# A nanobody against a DUF2007 domain-containing protein

The target is a DUF2007 domain-containing protein from Gemmatimonadetes, or possibly one domain of it. The site is mostly helical, bordered by a strand residue and the C-terminal tail.

Target sequence: MTRSEDMVRVFEAWDESEFLAARLALEADDIPFRVEGEFAPVSWGPTAAAKVLRVPASRHEEARQTLRDALEGGE

Starting nanobody: EVQLVESGGGLVQPGRSLTLSCAASGSTINSQVAGWYRQAPGKQRELVAAIVRGVTDYADSVKGRFTISRDNAKNSIYLQMNSLRPEDTALYYCARWIFSAPGGLYWGQGTQVTVSS

A model of the two together, with the target as the first chain:
């Protein structure tokens, strides 16, 4: 394996539940990914910043489909 | 359109077991990420277990005691809870992610589990 490959954004998670769901979906299909960013704290309530998931560009469309299948209600 | 109905909660003694069930109606949850969350009084809702296809994940506090599973024919997920402790007392929610806007975690009304002597 081989050459460095551009990692492209495929998903933005704004809380831990979204992050878990997206992470598990990509893991279930053996799609490699990287996580960028951290949830930023706010005084109270949801975070102000997101974690971004990136995948190899060659797997980008596959990853989008994986996330769509795992995270959308009935196809 | 999709409804989630939890069942199987109750009052049990420490060390005993319960099985929670969650039936999805409407569209199938077979390929989707689904799971169980719980919320004790005065605390934030927390993940207990999640499953997508055959891949599972658990909170550290329940590993080795709880098992999540899915029955695709019944469009249902289950939580087997063994060796229950008083600190497992909570309202347990079946949950799924829906990616369409507004994206988010969707859950039913919950089933109460109370572990007490």
């Amino acid at each position: 394996m081989t050459r460095s490959e551009d990692m492209v954004r495929v998903f933005e998670a704004w809380d831990e539940s979204e992050f878990l769901a997206a992470r598990l979906a990509l893991e279930a299909d053996d799609i490699p990914f990287r996580v960028e960013g951290e949830f930023a704290p706010v005084s109270w309530g949801p975070t102000a910043a997101a974690k971004v998931l990136r995948v190899p560009a060659s797997r980008h469309e596959e990853a989008r489909q994986t996330l769509r299948d795992a995270l959308e209600g009935g196809e | 359109e999709v409804q989630l109905v939890e069942s199987g909660g109750g009052l049990v003694q420490p060390g005993r077991s319960l099985t929670l069930s969650c039936a999805a109606s409407g569209s199938t949850i077979n390929s989707q990420v689904a799971g169980w969350y719980r919320q004790a009084p005065g605390k934030q809702r927390e993940l207990v277990a999640a499953i997508v296809r055959g891949v599972t994940d658990y909170a550290d506090s329940v590993k080795g005691r709880f098992t999540i599973s899915r029955d695709n024919a019944k469009n249902s997920i289950y939580l087997q809870m063994n060796s229950l402790r008083p600190e497992d007392t909570a309202l347990y929610y079946c949950a799924r992610w829906i990616f369409s806007a507004p994206g988010g975690l969707y859950w039913g009304q919950g089933t109460q589990v109370t572990v007490s002597s």

Numbering runs sequentially along each chain, without an antibody scheme. All structures, and the effect of every substitution, are inferred by computation rather than measured. Each step is compared with the baseline, the best design so far, and its substitutions are dropped unless stated otherwise.

## The binder's loops across the helical face

What do V33I, V55Y and F99N do together? Predicted binding stays about level. Binder Tyr55 adds contacts with target Leu24 and Glu27, but Ile33 loses a backbone hydrogen bond to target Ala70, and Asn99 gives up the packing against target Phe11. These effects may offset one another.

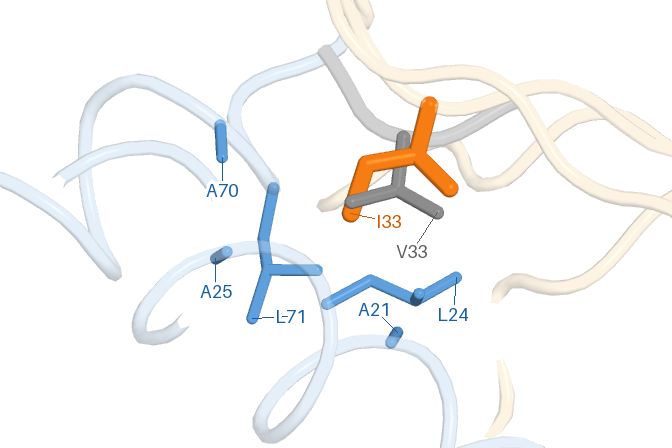
V33I, with the old side chain gray, the new one orange, and target residues, including Ala21, Ala70 and Leu71, blue. In every panel, a dashed line is a polar contact in that particular model; the description keeps to bonds found in a majority of the models.

How does the design fare with R53M, W97Y and I98K? It is less likely to bind, by the model. In the baseline, binder Arg53 forms a salt bridge with target Asp29, and Trp97 rests against target Ser17, Glu18, Ala21 and Leu71. Methionine cannot keep that charge pair, but the variant has no reliable placement, so the cause stays open.

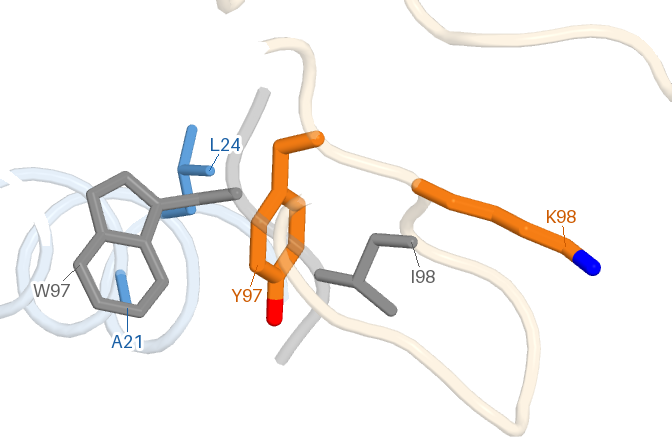
W97Y and I98K near target Ala21 and Leu24, with the old binder laid onto the new pose.

What follows from W97V with G103Y? The pair gives a predicted loss, and its binding geometry is uncertain. Valine cannot supply tryptophan's hydrogen bond to the backbone of target Ser17, while tyrosine adds bulk where glycine only grazes target Glu18. Either could contribute.

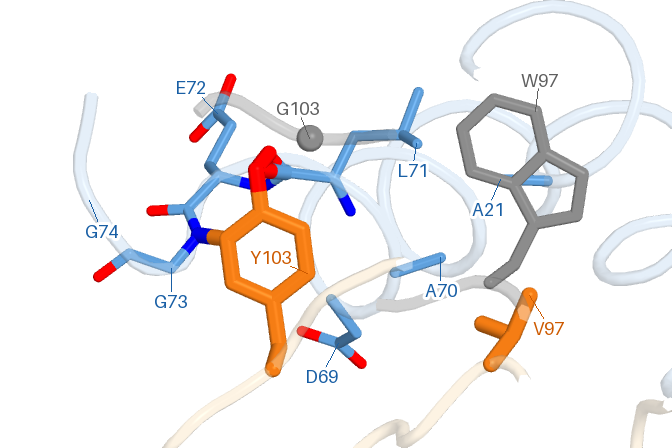
W97V and G103Y near target Ala21 and Asp69 through Gly74, with the old binder overlaid on the new pose.

And W97I with L105Y? The prediction hardly moves. Of tryptophan's contacts, binder Ile97 keeps only target Ala21, while Tyr105 skims target Asp15, Ser17 and Glu18. Binder Phe99 picks up target Glu18. A smaller hydrophobic residue at 97 thus seems tolerable, at least in this pairing.

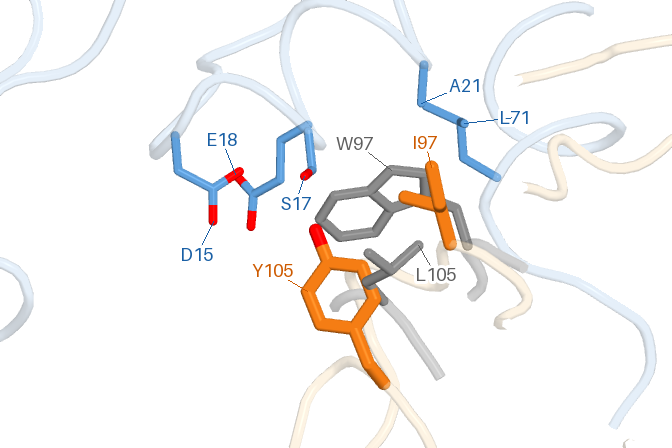
W97I and L105Y beside target Asp15, Ser17, Glu18, Ala21 and Leu71.

## Acidic patches and the target's tail

What is the effect of R53E and R96Y? They are predicted to destabilize the complex. No dependable pose emerges, but glutamate would plausibly repel target Asp29, the partner of binder Arg53. R96Y also removes a positive charge near target Glu72, so the two effects cannot be separated.

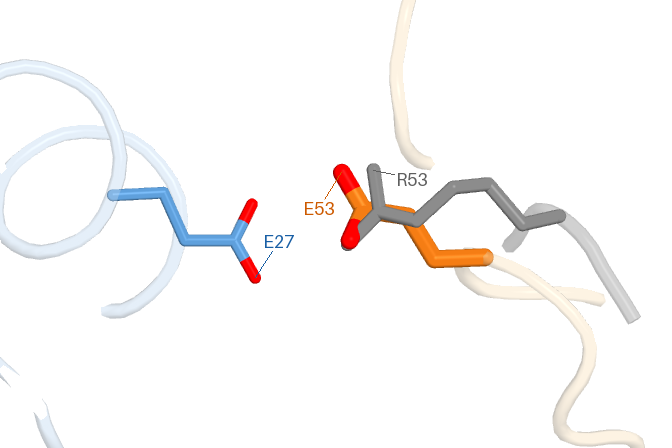
R53E near target Glu27, with the old binder superimposed on the new pose.

How do Q32K and V55A compare with the baseline? They bring a predicted gain, and both are carried forward. Binder Lys32 keeps glutamine's contacts with target Ala70 and Glu72 and adds a hydrogen bond to the backbone of target Asp69. Binder Ala55 meets target Leu24 as well as Ala28. Lysine may suit the exposed carbonyls at this acidic helix end, though neither substitution is tested alone.

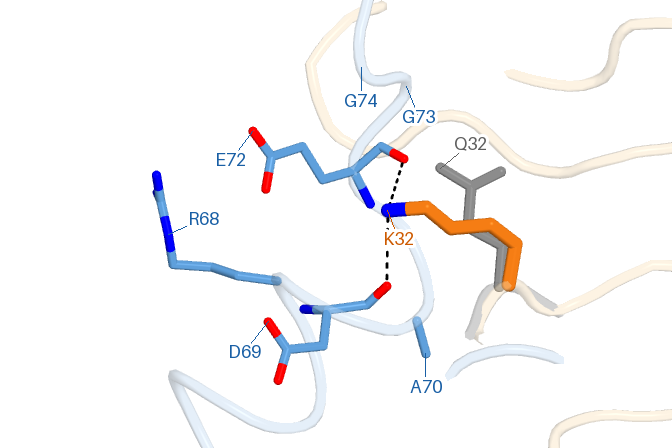
Q32K among target Arg68, Asp69, Ala70 and Glu72.

What happens with R96D, I98L and G103P? The model finds binding far less likely and cannot settle on a pose. The original residues touch the target lightly at most. Aspartate near target Glu72 could be repulsive, or proline could reshape CDR3, but the contacts do not explain the result.

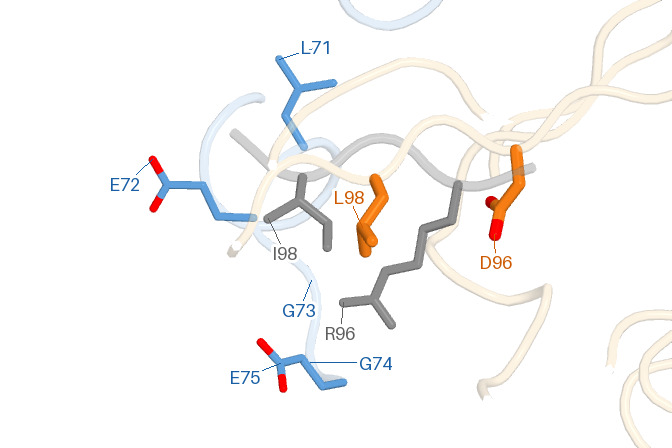
R96D and I98L alongside target Leu71 through Glu75.

What does I98G do alone? It is predicted to boost binding and joins the baseline. Isoleucine only brushes target Leu71, Glu72 and Gly73, and glycine brushes just Leu71, so no new contact accounts for the gain. Glycine may let CDR3 adopt a more comfortable backbone shape.

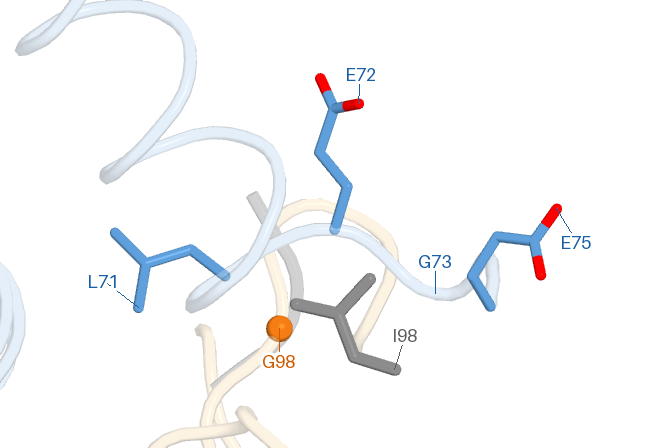
I98G near target Leu71, Glu72, Gly73 and Glu75.

## The helix from target Ser17 to Asp29, and the site's rim

How does the complex respond to W97E? The predicted loss is large, with no trustworthy pose. In the baseline, binder Trp97 hydrogen-bonds to target Ser17 and covers target Leu20 and Ala21. Glutamate probably fits poorly because burying a charge against this largely nonpolar patch costs its favorable interactions with water.

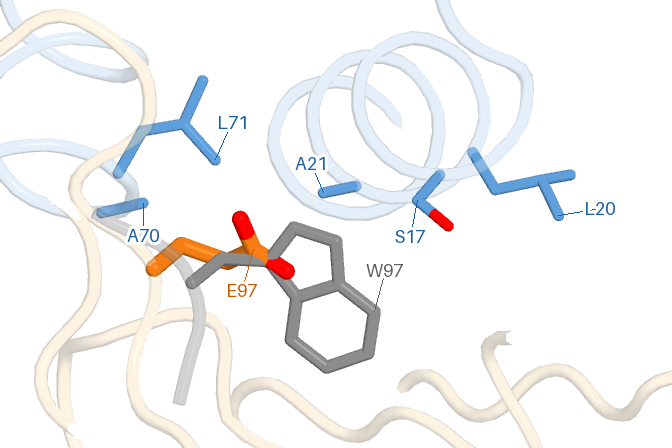
W97E facing target Ser17, Leu20, Ala21 and Leu71.

What comes of T28Y, R53K and T56V? They are predicted to diminish binding sharply, leaving the binder's position unresolved. Binder Arg53 holds target Asp29 and the backbone of target Ala25 in the baseline, whereas the two threonines make little or no contact. Lysine preserves the charge, and the contacts single out no culprit.

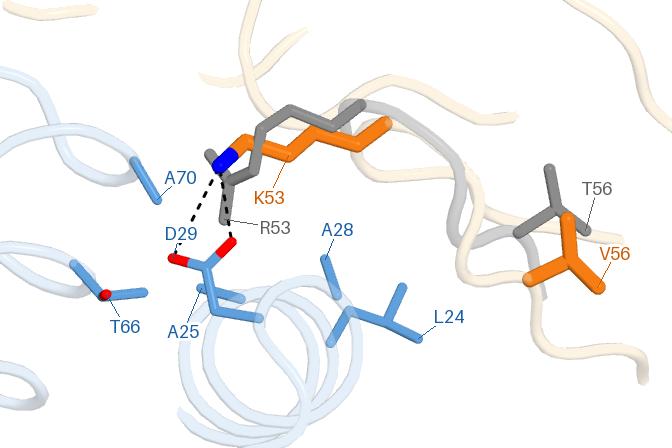
R53K and T56V near target Leu24, Ala25, Ala28 and Asp29.

Where do S31G, V52Y and D57Y leave the design? It is less likely to bind, by the model. Binder Gly31 remains peripheral, and Tyr52 spreads from target Leu24 onto Ala25, Ala28 and Ala70. However, binder Tyr57 loses the salt bridge to target Arg23, which may outweigh the added packing.

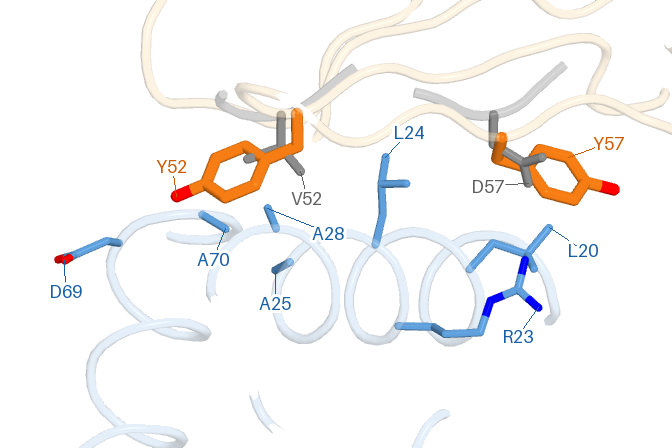
V52Y and D57Y against target Leu20, Arg23, Leu24, Ala25 and Ala28.

What about T28L with G98S? A large predicted loss follows, without a credible pose. Binder Thr28 has no stable target contact and Gly98 merely grazes target Leu71, so contacts offer little explanation. An altered shape in either loop is possible.

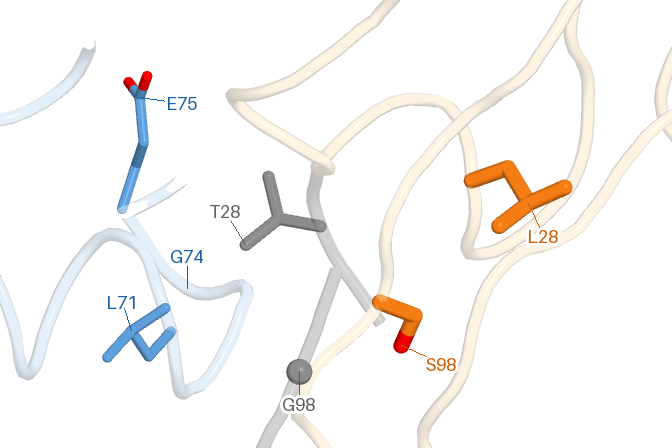
G98S and T28L with target Leu71, Gly74 and Glu75.

How do T28N, S31G and R53K perform? They are predicted to stabilize the complex, and all three enter the baseline. Binder Lys53 keeps the salt bridge to target Asp29 and trades the hydrogen bond with target Ala25 for packing against Ala28. Binder Asn28 and Gly31 make only glancing contacts. Credit cannot be divided, but R53K and S31G both appear in earlier losses, which shows how much accompanying substitutions matter.

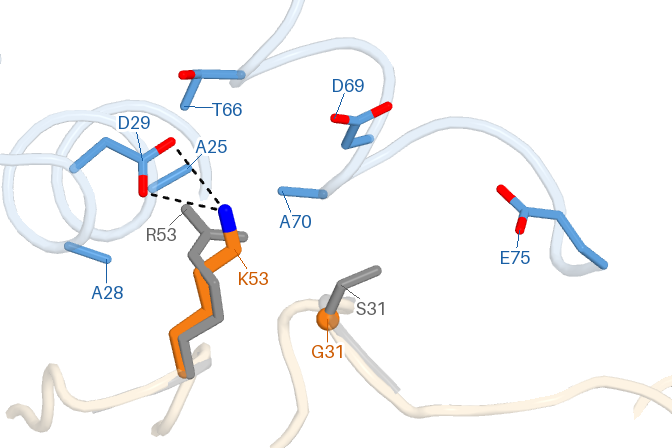
R53K and S31G near target Ala25, Ala28, Asp29, Asp69 and Ala70.

## Around target Asp69 to Glu72 and the neighboring helix

What does K32D do? It makes binding much less likely in the model, with no convincing placement. Binder Lys32 donates hydrogen bonds to the backbone of target Asp69 and Glu72. An aspartate side chain cannot do this and brings negative charge to an acidic stretch, which probably explains the loss.

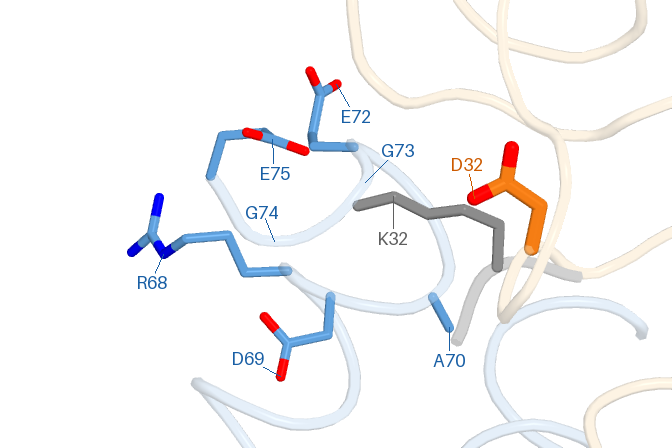
K32D beside target Asp69, Ala70, Glu72 and Glu75.

How does F99I compare? Predicted binding is essentially unchanged. Binder Ile99 loses packing with target Phe11 and Leu71 but retains the backbone hydrogen bond to Leu71 and contact with target Glu72. The aromatic ring appears dispensable.

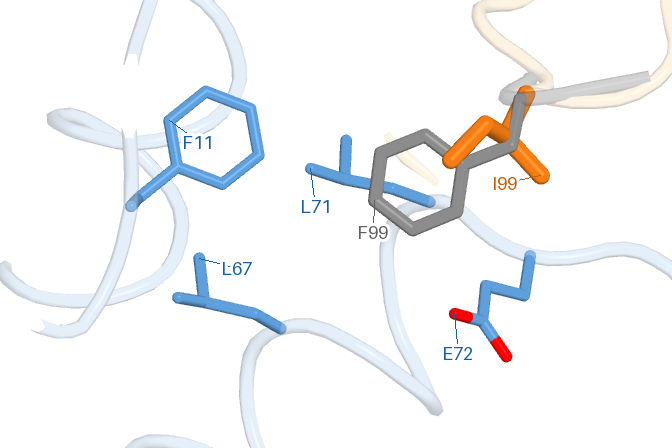
F99I near target Phe11, Leu67, Leu71 and Glu72.

What results from D57G, G98R and F99P? The set is predicted to destabilize the complex severely. Binder Gly57 forfeits the salt bridge to target Arg23, and Pro99, having no amide hydrogen, loses the backbone bond to target Leu71. Binder Arg98 scarcely reaches the target. Both missing polar links are plausible causes, though neither is isolated.

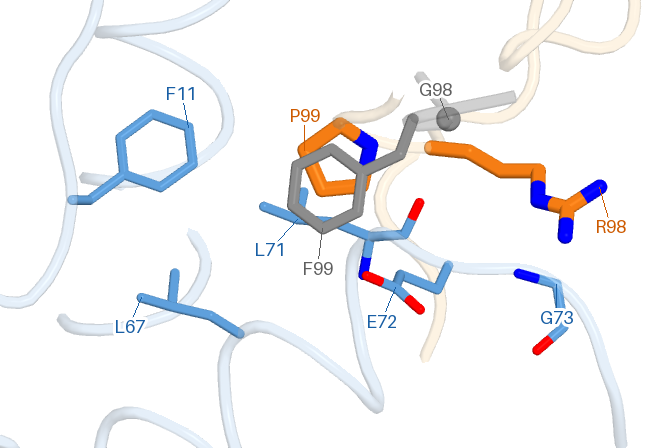
F99P and G98R beside target Phe11, Leu71, Glu72 and Gly73.

What changes with V52M and W97R? The model predicts a steep loss. Binder Met52 keeps target Leu24 and adds Ala25, while Arg97 still hydrogen-bonds to target Ser17 but no longer covers Leu20 and Ala21. Binder Lys32 and Val33 also lose hydrogen bonds to target Glu72 and Ala70, respectively. Alongside W97E, this suggests that neither charge suits position 97.

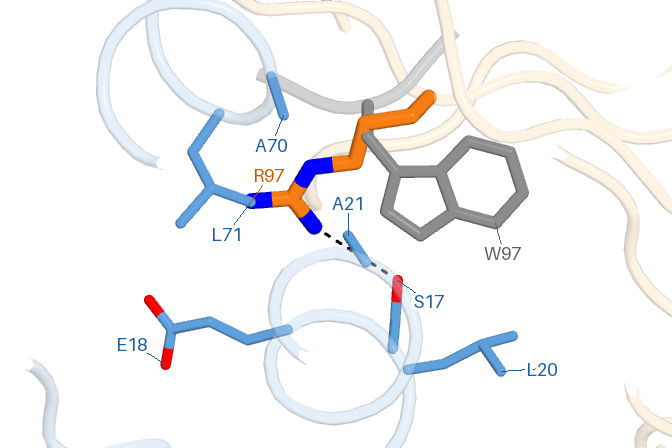
W97R facing target Ser17, Glu18, Leu20 and Ala21.

How does the design take F99L? It is about as likely to bind as the baseline, by the model. Binder Leu99 leaves target Phe11 but keeps the packing with Leu71 and Glu72 and the backbone bond. Like the asparagine and isoleucine variants, it suggests that the main chain matters most here.

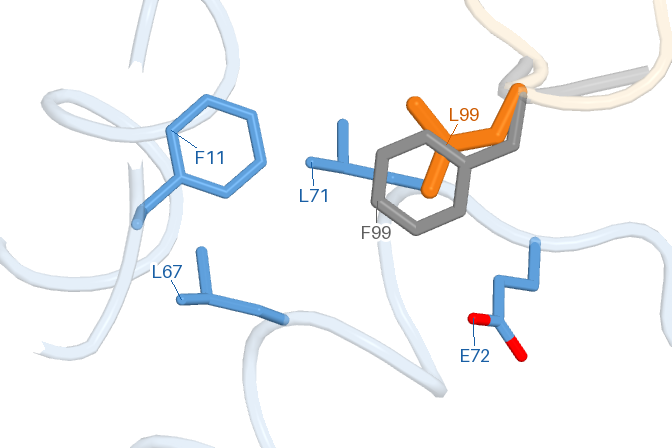
F99L among target Phe11, Leu67, Leu71 and Glu72.

What is the effect of G98R by itself? It is predicted to diminish binding. Like glycine, arginine only skims target Leu71, while binder Phe99 loses contact with target Phe11. That contact seems expendable in other steps, so a less favorable loop shape may be the better explanation.

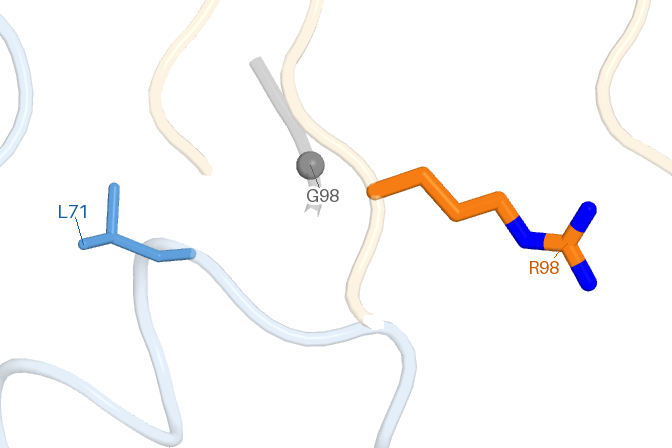
G98R next to target Leu71.

## The interface as a whole

The best design carries T28N, S31G, Q32K, R53K, V55A and I98G. It shows a large predicted gain over the start, and its interface is modelled with confidence.

Final nanobody: EVQLVESGGGLVQPGRSLTLSCAASGSNINGKVAGWYRQAPGKQRELVAAIVKGATDYADSVKGRFTISRDNAKNSIYLQMNSLRPEDTALYYCARWGFSAPGGLYWGQGTQVTVSS

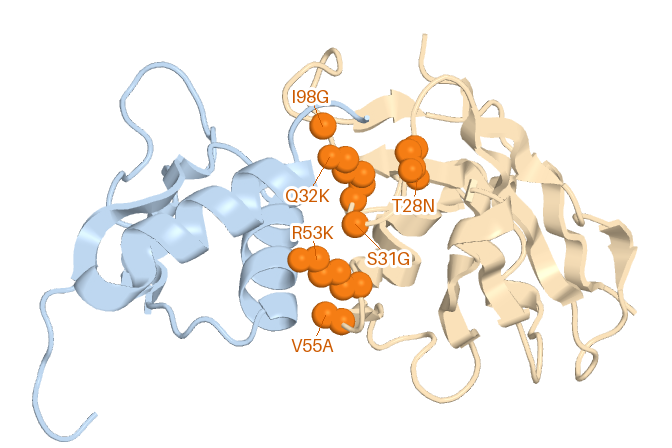
The final complex, with the target pale blue, the binder pale orange, and side chains that differ from the start as orange spheres.

Along the target's Ser17 to Asp29 helix, the predictions favor nonpolar packing flanked by salt bridges. Binder Leu47, Val52 and Ala55 cover target Leu20, Leu24 and Ala28, while an acid at binder position 57 pairs with target Arg23 and a base at 53 with target Asp29. Binder position 97 calls for a hydrophobic side chain: tryptophan, or isoleucine when accompanied by Tyr105.

Toward the target's tail, they favor hydrogen bonds to its backbone, made by the binder's Lys32 side chain and the main chain of Val33 and Phe99. Leucine or isoleucine serves about equally at 99, and glycine is the preferred residue tried at 98.

The clearest things to avoid in the binder, each a predicted loss alone, are aspartate at 32, glutamate at 97 and arginine at 98. Combined substitutions also caution against arginine at 97, proline at 99, replacing Arg96 and giving up either salt bridge.